Shaping a nanobody against chorismate mutase

A methionine at the end of a helix marked this site, offering both a greasy side chain and a backbone available for hydrogen bonding. Around it lay nonpolar residues mixed with charged ones, many of them acidic. The target was chorismate mutase from an Actinomycetota bacterium. Every structure here was computed, and every binding verdict came from a prediction about the interface, not a measurement.

The target sequence: MRAIRGAITVTEDTPDEVVSATRLMLEDIIARNDLLPDDMVSLIFTATGDVTSQFPAVAAREMGLLGVPLLCATEIPVPGSLPMCVRVMLHAYMPVDAEVSHSYLREAVRLRDDLVDGGDAGGSANL

The starting nanobody: QVQLVESGGGLVQPGRSLRLSCAASGYSISNLGAAWYRQAPGKQRELVASITGDGDTDYADSVKGRFTISRDNGKNTVYLQMNSLKPEDTAVYYCNVFGNLYWGQGTQVTVSS

Predicted complex (target, then binder):
């Protein structure tokens, strides 16, 4: 079982934008790692305190991840941290030799300080 | 590998009905979110109808009351029932499953007298 990280920024705090941005992030994670719903074990979302209009987990439910446990939490409000940000920790079964590809989209590409040095920074390529 | 094949398109007169089918193979789509999109020549692809994993449906204003999205889990298939067809419904119709991840190749619908 492997863990996959994702992050994206929302352009405004509305239900439609929160859900659509979260869907983009989940789609990117799934495509990069060749995941199927049955591979997924859990999705843990965080949102910064300025995101209040809707649960990010709604995107996962709309995509059909109904058997996957979902949790939403508020991100720790560290001063100077990236605002308007939705993050996810996804646990999934993957081949033991598979390379995990994390997803950092839009302004959240700034959060990939340890993985931006190579051609495997898929989140950066989407900016 | 999920593969989607659309069928049921064709040439019909205004006011008639068609039923589009999107048959999936390689994976069960029973609880996956699904949608129908359409693209007319020279226009952007637009969402026509969607069904969430929970079964909630939504429709473009231009098709509300005329089109119905549904699924048959036993046949691993998503449907679009299109009633009271109008010339402006003429387009290639695409099936989409699991967010924007899986797409069919499309089926042509032409509404003309």
């Amino acid at each position: 079982m492997r863990a996959i990280r994702g992050a994206i920024t929302v352009t405004e705090d509305t239900p439609d934008e929160v859900v659509s941005a979260t869907r983009l992030m989940l789609e990117d994670i799934i495509a990069r790692n060749d995941l199927l719903p049955d591979d997924m074990v859990s999705l843990i979302f965080t949102a910064t305190g300025d995101v209040t209009s809707q649960f990010p987990a709604v995107a996962a439910r709309e995509m059909g991840l109904l058997g996957v446990p979902l949790l939403c939490a508020t991100e720790i409000p560290v001063p100077g941290s990236l605002p308007m940000c939705v993050r996810v920790m996804l646990h999934a079964y993957m081949p033991v030799d598979a390379e995990v590809s994390h997803s950092y989209l839009r302004e959240a590409v700034r959060l990939r300080d340890d993985l931006v040095d190579g051609g495997d920074a898929g989140g950066s390529a989407n900016l | 590998q999920v593969q989607l094949v659309e069928s049921g398109g064709g040439l019909v007169q205004p006011g008639r009905s068609l039923r589009l089918s999107c048959a999936a193979s390689g994976y069960s789509i029973s609880n996956l979110g699904a949608a129908w999109y359409r693209q007319a020549p020279g226009k952007q692809r637009e969402l026509v109808a969607s069904i969430t994993g929970d079964g909630d449906t939504d429709y473009a204003d231009s098709v509300k009351g005329r089109f119905t999205i549904s699924r048959d889990n036993g046949k691993n298939t998503v449907y679009l029932q299109m009633n009271s067809l109008k010339p402006e419904d003429t387009a290639v119709y695409y099936c989409n499953v699991f967010g924007n991840l899986y797409w069919g190749q499309g089926t042509q619908v032409t509404v003309s007298s």

Numbering ran sequentially along each chain, not by an antibody scheme, and that methionine was M63. At the start, the binder's F98, in CDR3, rested against the target's I30, P37, M63 and L65. CDR1 reached from L36 and D38 across to L66, while CDR2 met R61 and E62. Each round made substitutions in the best design so far, called the reference.

Round 1. The predicted verdict on T52D in the binder: binding held about steady. This CDR2 threonine had leaned against the target's E62. Aspartate kept that contact while bringing a negative charge close to the glutamate. Like charges repel, yet no clear penalty appeared, and the starting design remained the reference.

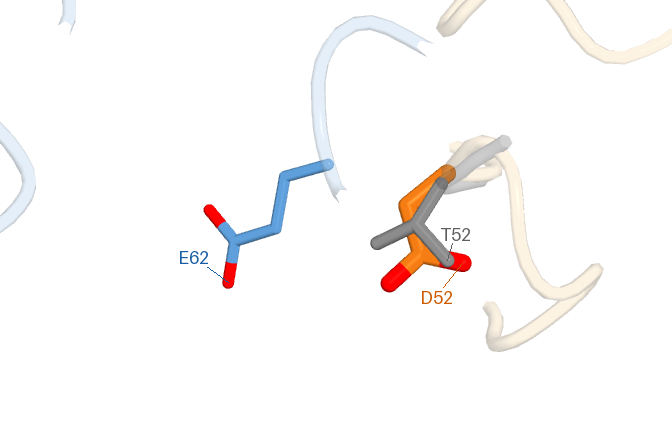
T52D beside the target's E62, with the old side chain in gray, the new one in orange and the target in blue. Throughout, dashed lines are the polar contacts of just the one model drawn; the discussion ignores those that don't recur across predictions.

Round 2. So, G53N+L101V versus the reference: the variant was predicted to bind more weakly. G53, in CDR2, had formed a backbone-to-backbone hydrogen bond with the target's E62, and L101, in CDR3, had lain along the target helix bearing E27, I30 and A31. The variant could not be placed reliably, and neither substitution could be blamed alone. Both were dropped.

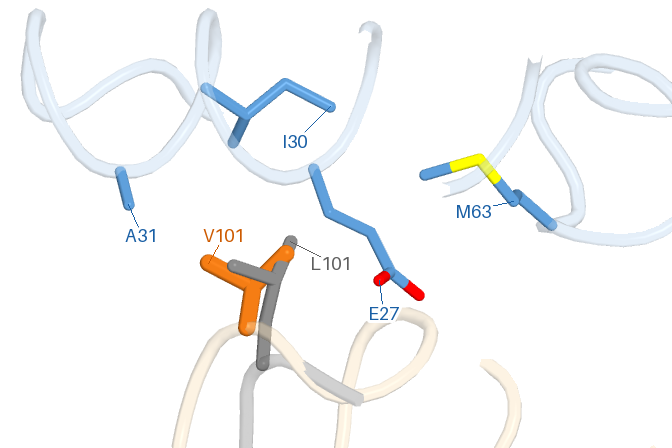
L101V with the target's E27, I30, A31 and M63.

Round 3. Predicted affinity after D54Q stood above that of the reference. The CDR2 aspartate had made a salt bridge with the target's R61, whereas glutamine simply rested against that arginine. An exposed salt bridge often gains little over leaving both charges in water, and a neutral side chain may have suited a helix that also carried E62. D54Q was carried forward.

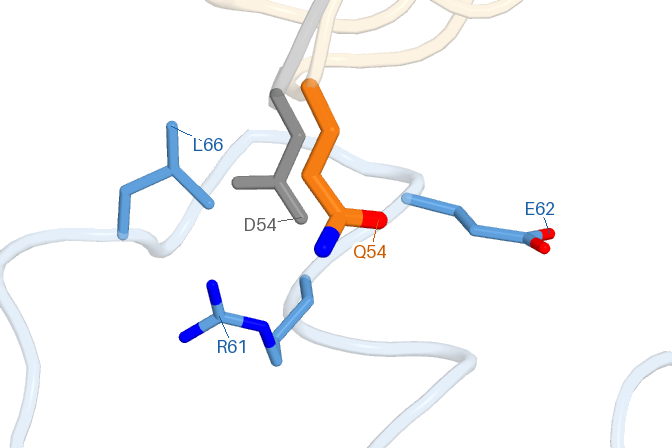
D54Q with the target's R61, E62 and L66.

Round 4. With Y27N swapped in, the nanobody ended up a far weaker binder in the prediction. The CDR1 tyrosine had covered the target's L36, P37 and D38, hydrogen bonding to both the side chain and the backbone of D38. No dependable binding position emerged for the variant. Asparagine, though polar, probably lacked the reach and the broad ring for that job. Tyrosine stayed.

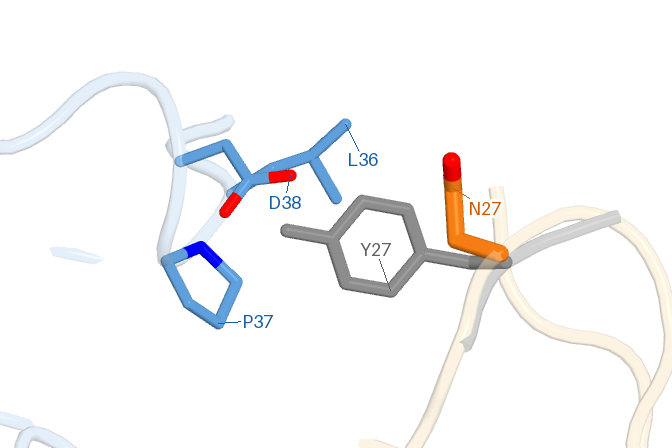
Y27N, overlaid on the earlier design's pose, with the target's L36, P37 and D38.

Round 5. The G53R variant was expected to show much weaker binding than the reference. Glycine had held its backbone against that of the target's E62, and with arginine the modelled complex became uncertain. A positive charge near a glutamate might have looked attractive, but such a close approach perhaps left no room for a side chain. The reference was unchanged.

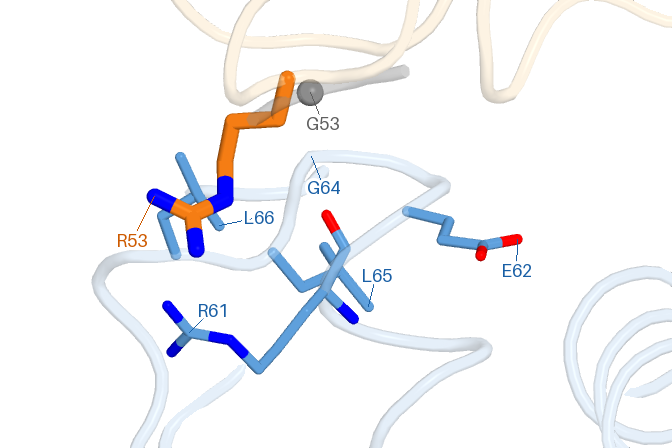
G53R, overlaid on the earlier design's pose, with the target's R61, E62, G64, L65 and L66.

Round 6. According to the prediction, Y102W made the binder better at holding the target. The CDR3 tyrosine had only grazed the target's L35 and L36, while tryptophan settled onto L36 and P37. Its larger ring plausibly buried more nonpolar surface, enough to outweigh a lost contact between the binder's N31 and the target's L66. Y102W joined D54Q in the reference.

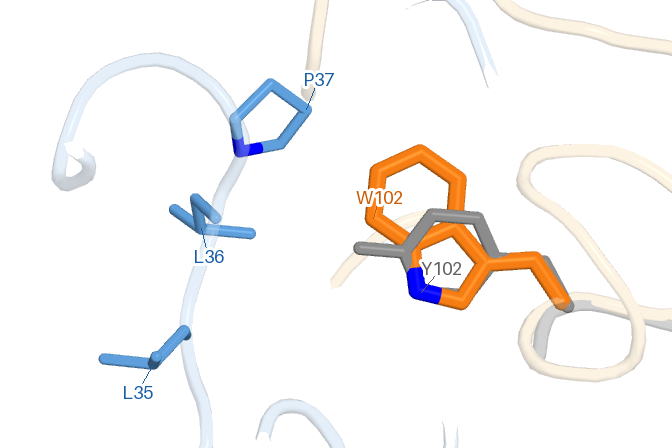
Y102W with the target's L35, L36 and P37.

Round 7. The computed verdict on L101F: binding worsened sharply. Phenylalanine met the same target residues as leucine, E27, I30 and A31, but the interface shifted elsewhere. The binder's F98 gained the target's M40, and its N100 gained a hydrogen bond to E27. Meanwhile the target's M63 lost both its contact with F98 and its backbone bond to the binder's G33, and the binder's L32 left G64. The bulkier ring may have levered the loops out of position, and leucine was retained.

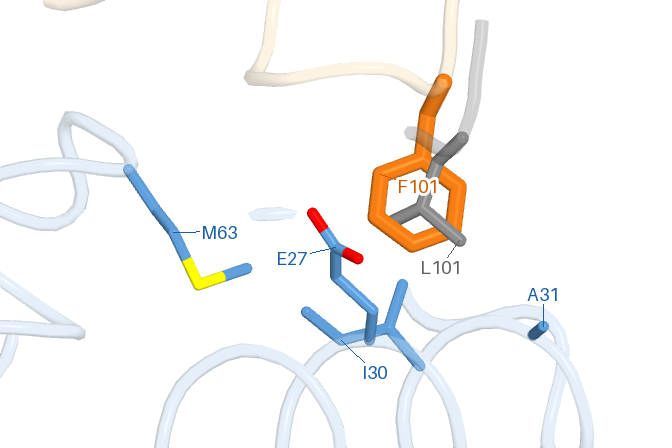
L101F with the target's E27, I30, A31 and M63.

Round 8. So, G53D against the reference: far weaker binding, as modelled. The backbone bond to the target's E62 disappeared, and aspartate merely brushed L66. The binder's G33 and F98 also let go of M63, and its L32 of G64. With both charges now faring badly here, the likelier cause was the loss of glycine's small size or backbone freedom. Glycine stayed.

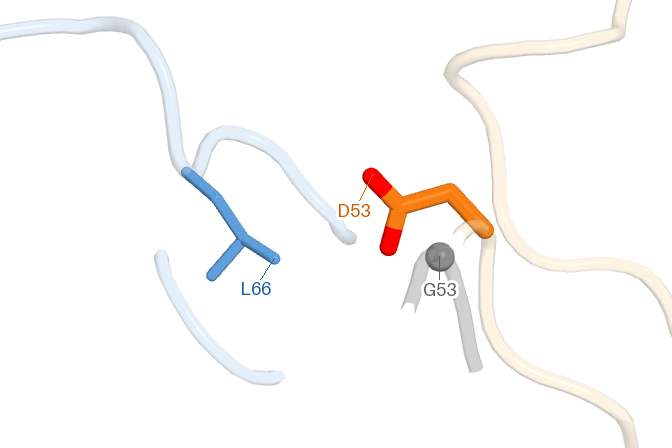
G53D near the target's L66, with the old binder overlaid on the new pose.

Round 9. Computed affinity after T52P rose above that of the reference. Proline sat against the target's E62 as threonine had, and the binder's nearby Q54 gained a backbone-to-backbone hydrogen bond with R61. Proline's ring restricts the backbone, so it may have set CDR2 in a useful shape, something aspartate had not offered. T52P was carried forward with D54Q and Y102W.

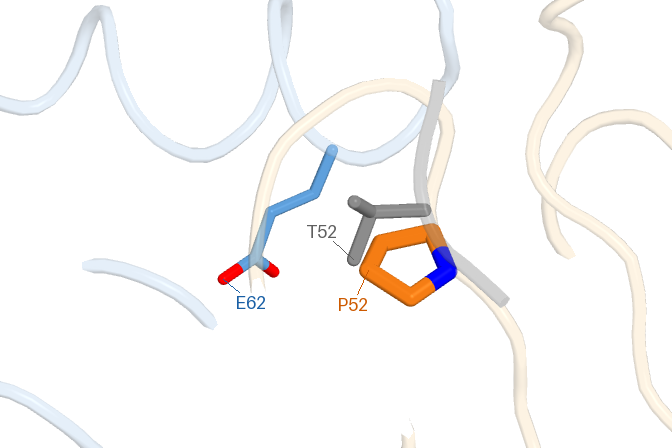
T52P beside the target's E62.

Round 10. Swapping in G53K+G99N left a much weaker predicted binder. In CDR3, G99 had scarcely reached the target's E27 and M63, and asparagine made fuller contact with M63. Lysine at 53, however, lost the E62 backbone bond and found no lasting partner. Although the binder's Y27 gained contact with D38, its L32 left P37 and G64, and its G33 lost the M63 bond. Earlier rounds cast suspicion on G53K, but this one could not separate the pair, and neither was kept.

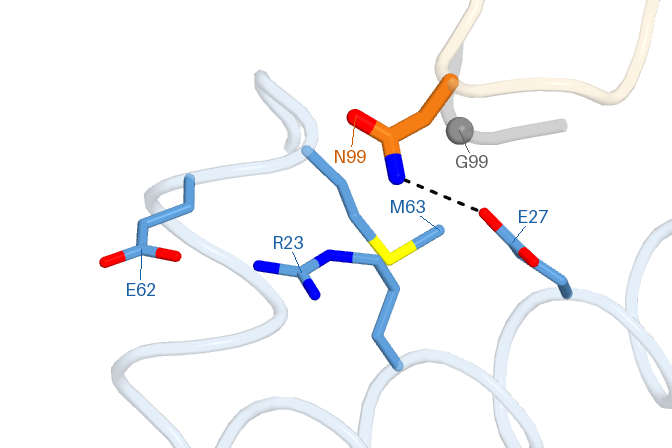
G99N with the target's R23, E27, E62 and M63.

Round 11. The Y27F variant was expected to bind far more weakly than the reference. Only a hydroxyl was removed, yet the hydrogen bonds to the target's D38 vanished and the ring no longer stayed on L36 and P37. The binder's G33 came away from M63, and its P52 and G53 from E62, though Q54 picked up L66. The hydroxyl seemed to help position the whole nanobody, and tyrosine remained.

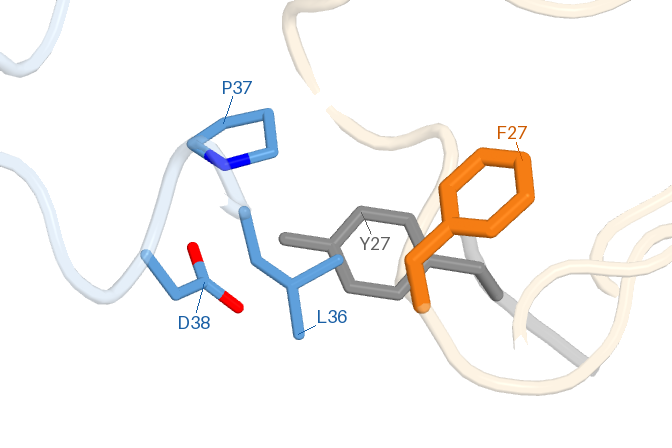
Y27F with the target's L36, P37 and D38.

Round 12. According to the prediction, Y27F+L101F made the binder much worse at holding the target. In the reference, Y27 had bonded to the target's D38 and L101 had fitted against E27, I30 and A31. The variant gave no trustworthy arrangement to inspect. Each substitution had been costly alone, and combining them brought no rescue, so the reference stood.

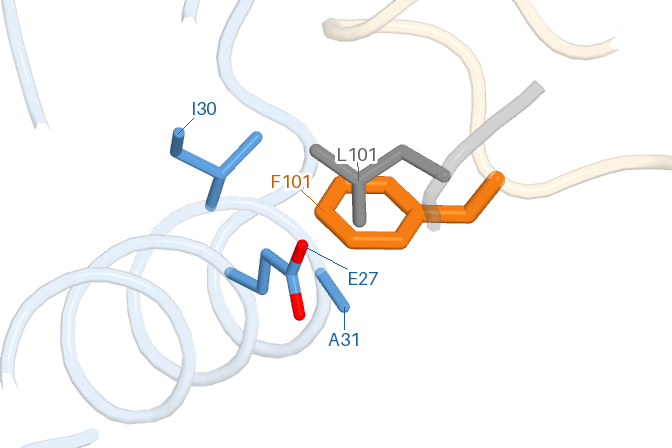
L101F, overlaid on the earlier design's pose, with the target's E27, I30 and A31.

Round 13. The modelled verdict on Q54W: binding was about unchanged. Tryptophan preserved both the packing against the target's R61 and the backbone bond to it. The binder's N31 regained L66, while its N100 stopped leaning on E27. Position 54 apparently accepted quite different neutral side chains, and glutamine stayed in the reference.

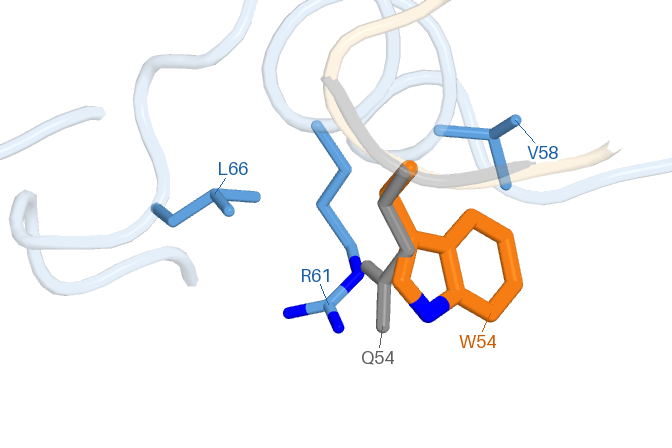
Q54W with the target's V58, R61 and L66.

Round 14. So, L32F versus the reference: predicted binding was far weaker. At this CDR1 position, phenylalanine touched the target's P37 and G64 just as leucine had. The binder's W102 lost its contact with L36, but that hardly explained so large a drop. Leucine was kept.

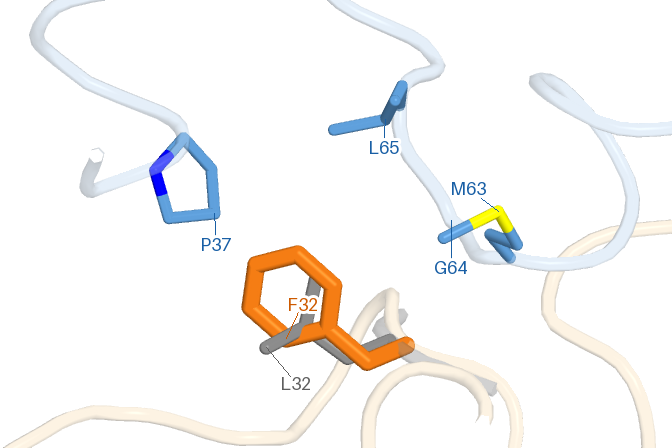
L32F with the target's P37, M63, G64 and L65.

Round 15. Predicted affinity after L32A fell far below that of the reference. Alanine gave up leucine's hold on the target's P37 and G64, only skimming M63 and G64. The binder's F98 shifted off I30, M63 and L65 onto G64, and new contacts from its Y27 to D38 and N31 to L66 did not compensate. With larger and smaller residues both disfavored, leucine seemed to supply a particular fit, and it stayed.

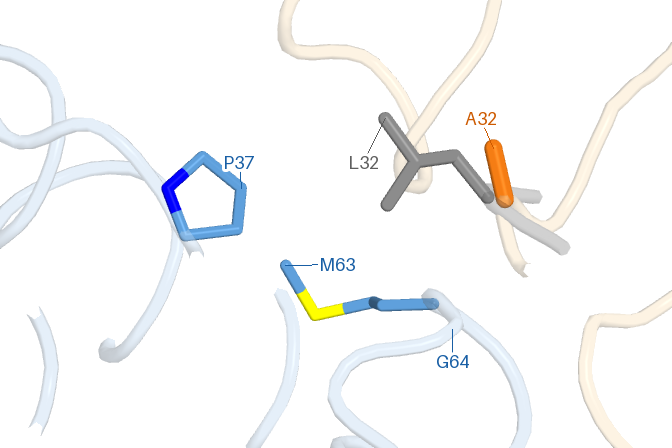
L32A with the target's P37, M63 and G64.

Round 16. With L101R swapped in, the modelled binder ended up much weaker. Arginine abandoned leucine's place on the target's E27, I30 and A31, instead bonding to the backbone of D34 and lying against L36. The binder's N100 lost its packing with E27, and its W102 with P37. Taken with L101F, this suggested that the helix preferred a medium-sized nonpolar side chain. The substitution was discarded.

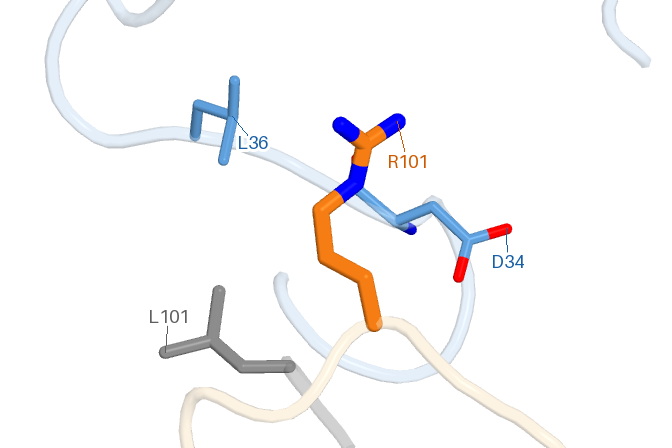
L101R near the target's D34 and L36, with the old binder overlaid on the new pose.

Round 17. The G33Y+G99D variant was expected to show stronger binding than the reference. In CDR1, tyrosine kept glycine's backbone bond to the target's M63 and added packing against M63 and R23. In CDR3, where glycine had made only glancing contact, aspartate met M63 and formed a salt bridge with R23, despite sitting near the like-charged E27. The binder's N31 regained L66, while F98 left M63 and N100 lost its backbone bond to E27. Filling the space around M63 and R23 plausibly helped, though neither substitution was tested alone. Both were kept.

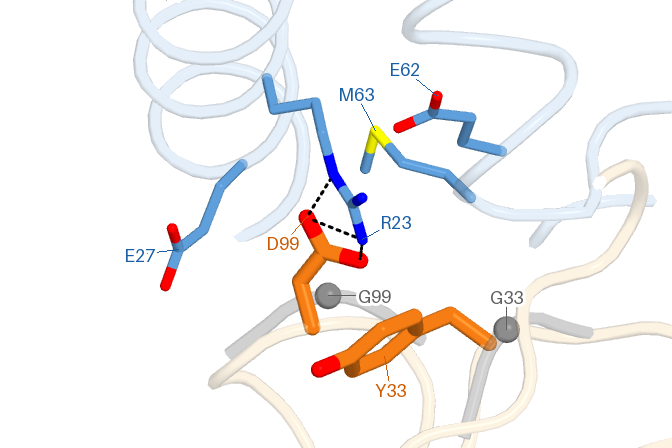
G33Y+G99D with the target's R23, E27, E62 and M63.

That variant was the best overall. It carried G33Y+T52P+D54Q+G99D+Y102W, had a confidently modelled interface, and was predicted to bind far better than the starting nanobody.

The final sequence: QVQLVESGGGLVQPGRSLRLSCAASGYSISNLYAAWYRQAPGKQRELVASIPGQGDTDYADSVKGRFTISRDNGKNTVYLQMNSLKPEDTAVYYCNVFDNLWWGQGTQVTVSS

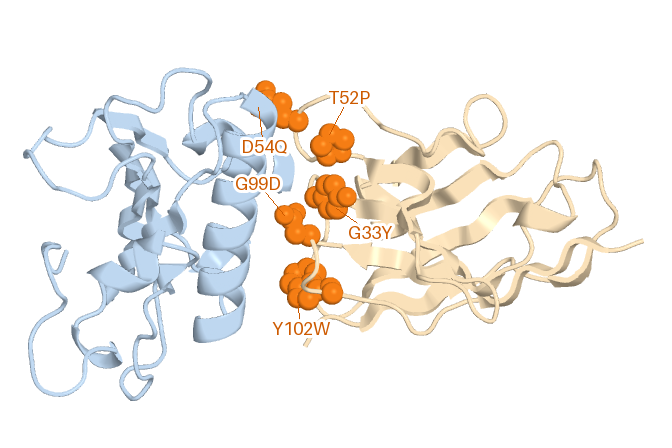
The whole final complex, with the target in pale blue, the binder in pale orange and the side chains that differ from the start as orange spheres.

What, then, did this target want? The predictions favored a binder with tyrosine at 27, its hydroxyl available to the target's D38, and glycine at 53, close against the backbone of E62. They favored leucine at 32, over P37 and G64, and at 101, along E27, I30 and A31. The binder's F98 covered the nonpolar patch of I30, P37 and L65, although no alternative was tried there.

Around that core, the predictions favored proline at 52, a neutral residue at 54 beside the target's R61, a broad aromatic ring at 102 against L36, and Y33 together with D99 around M63 and R23. They argued against adding a side chain at 53, removing the hydroxyl or ring at 27, enlarging or shrinking 32, and placing an aromatic ring or a long, charged side chain at 101.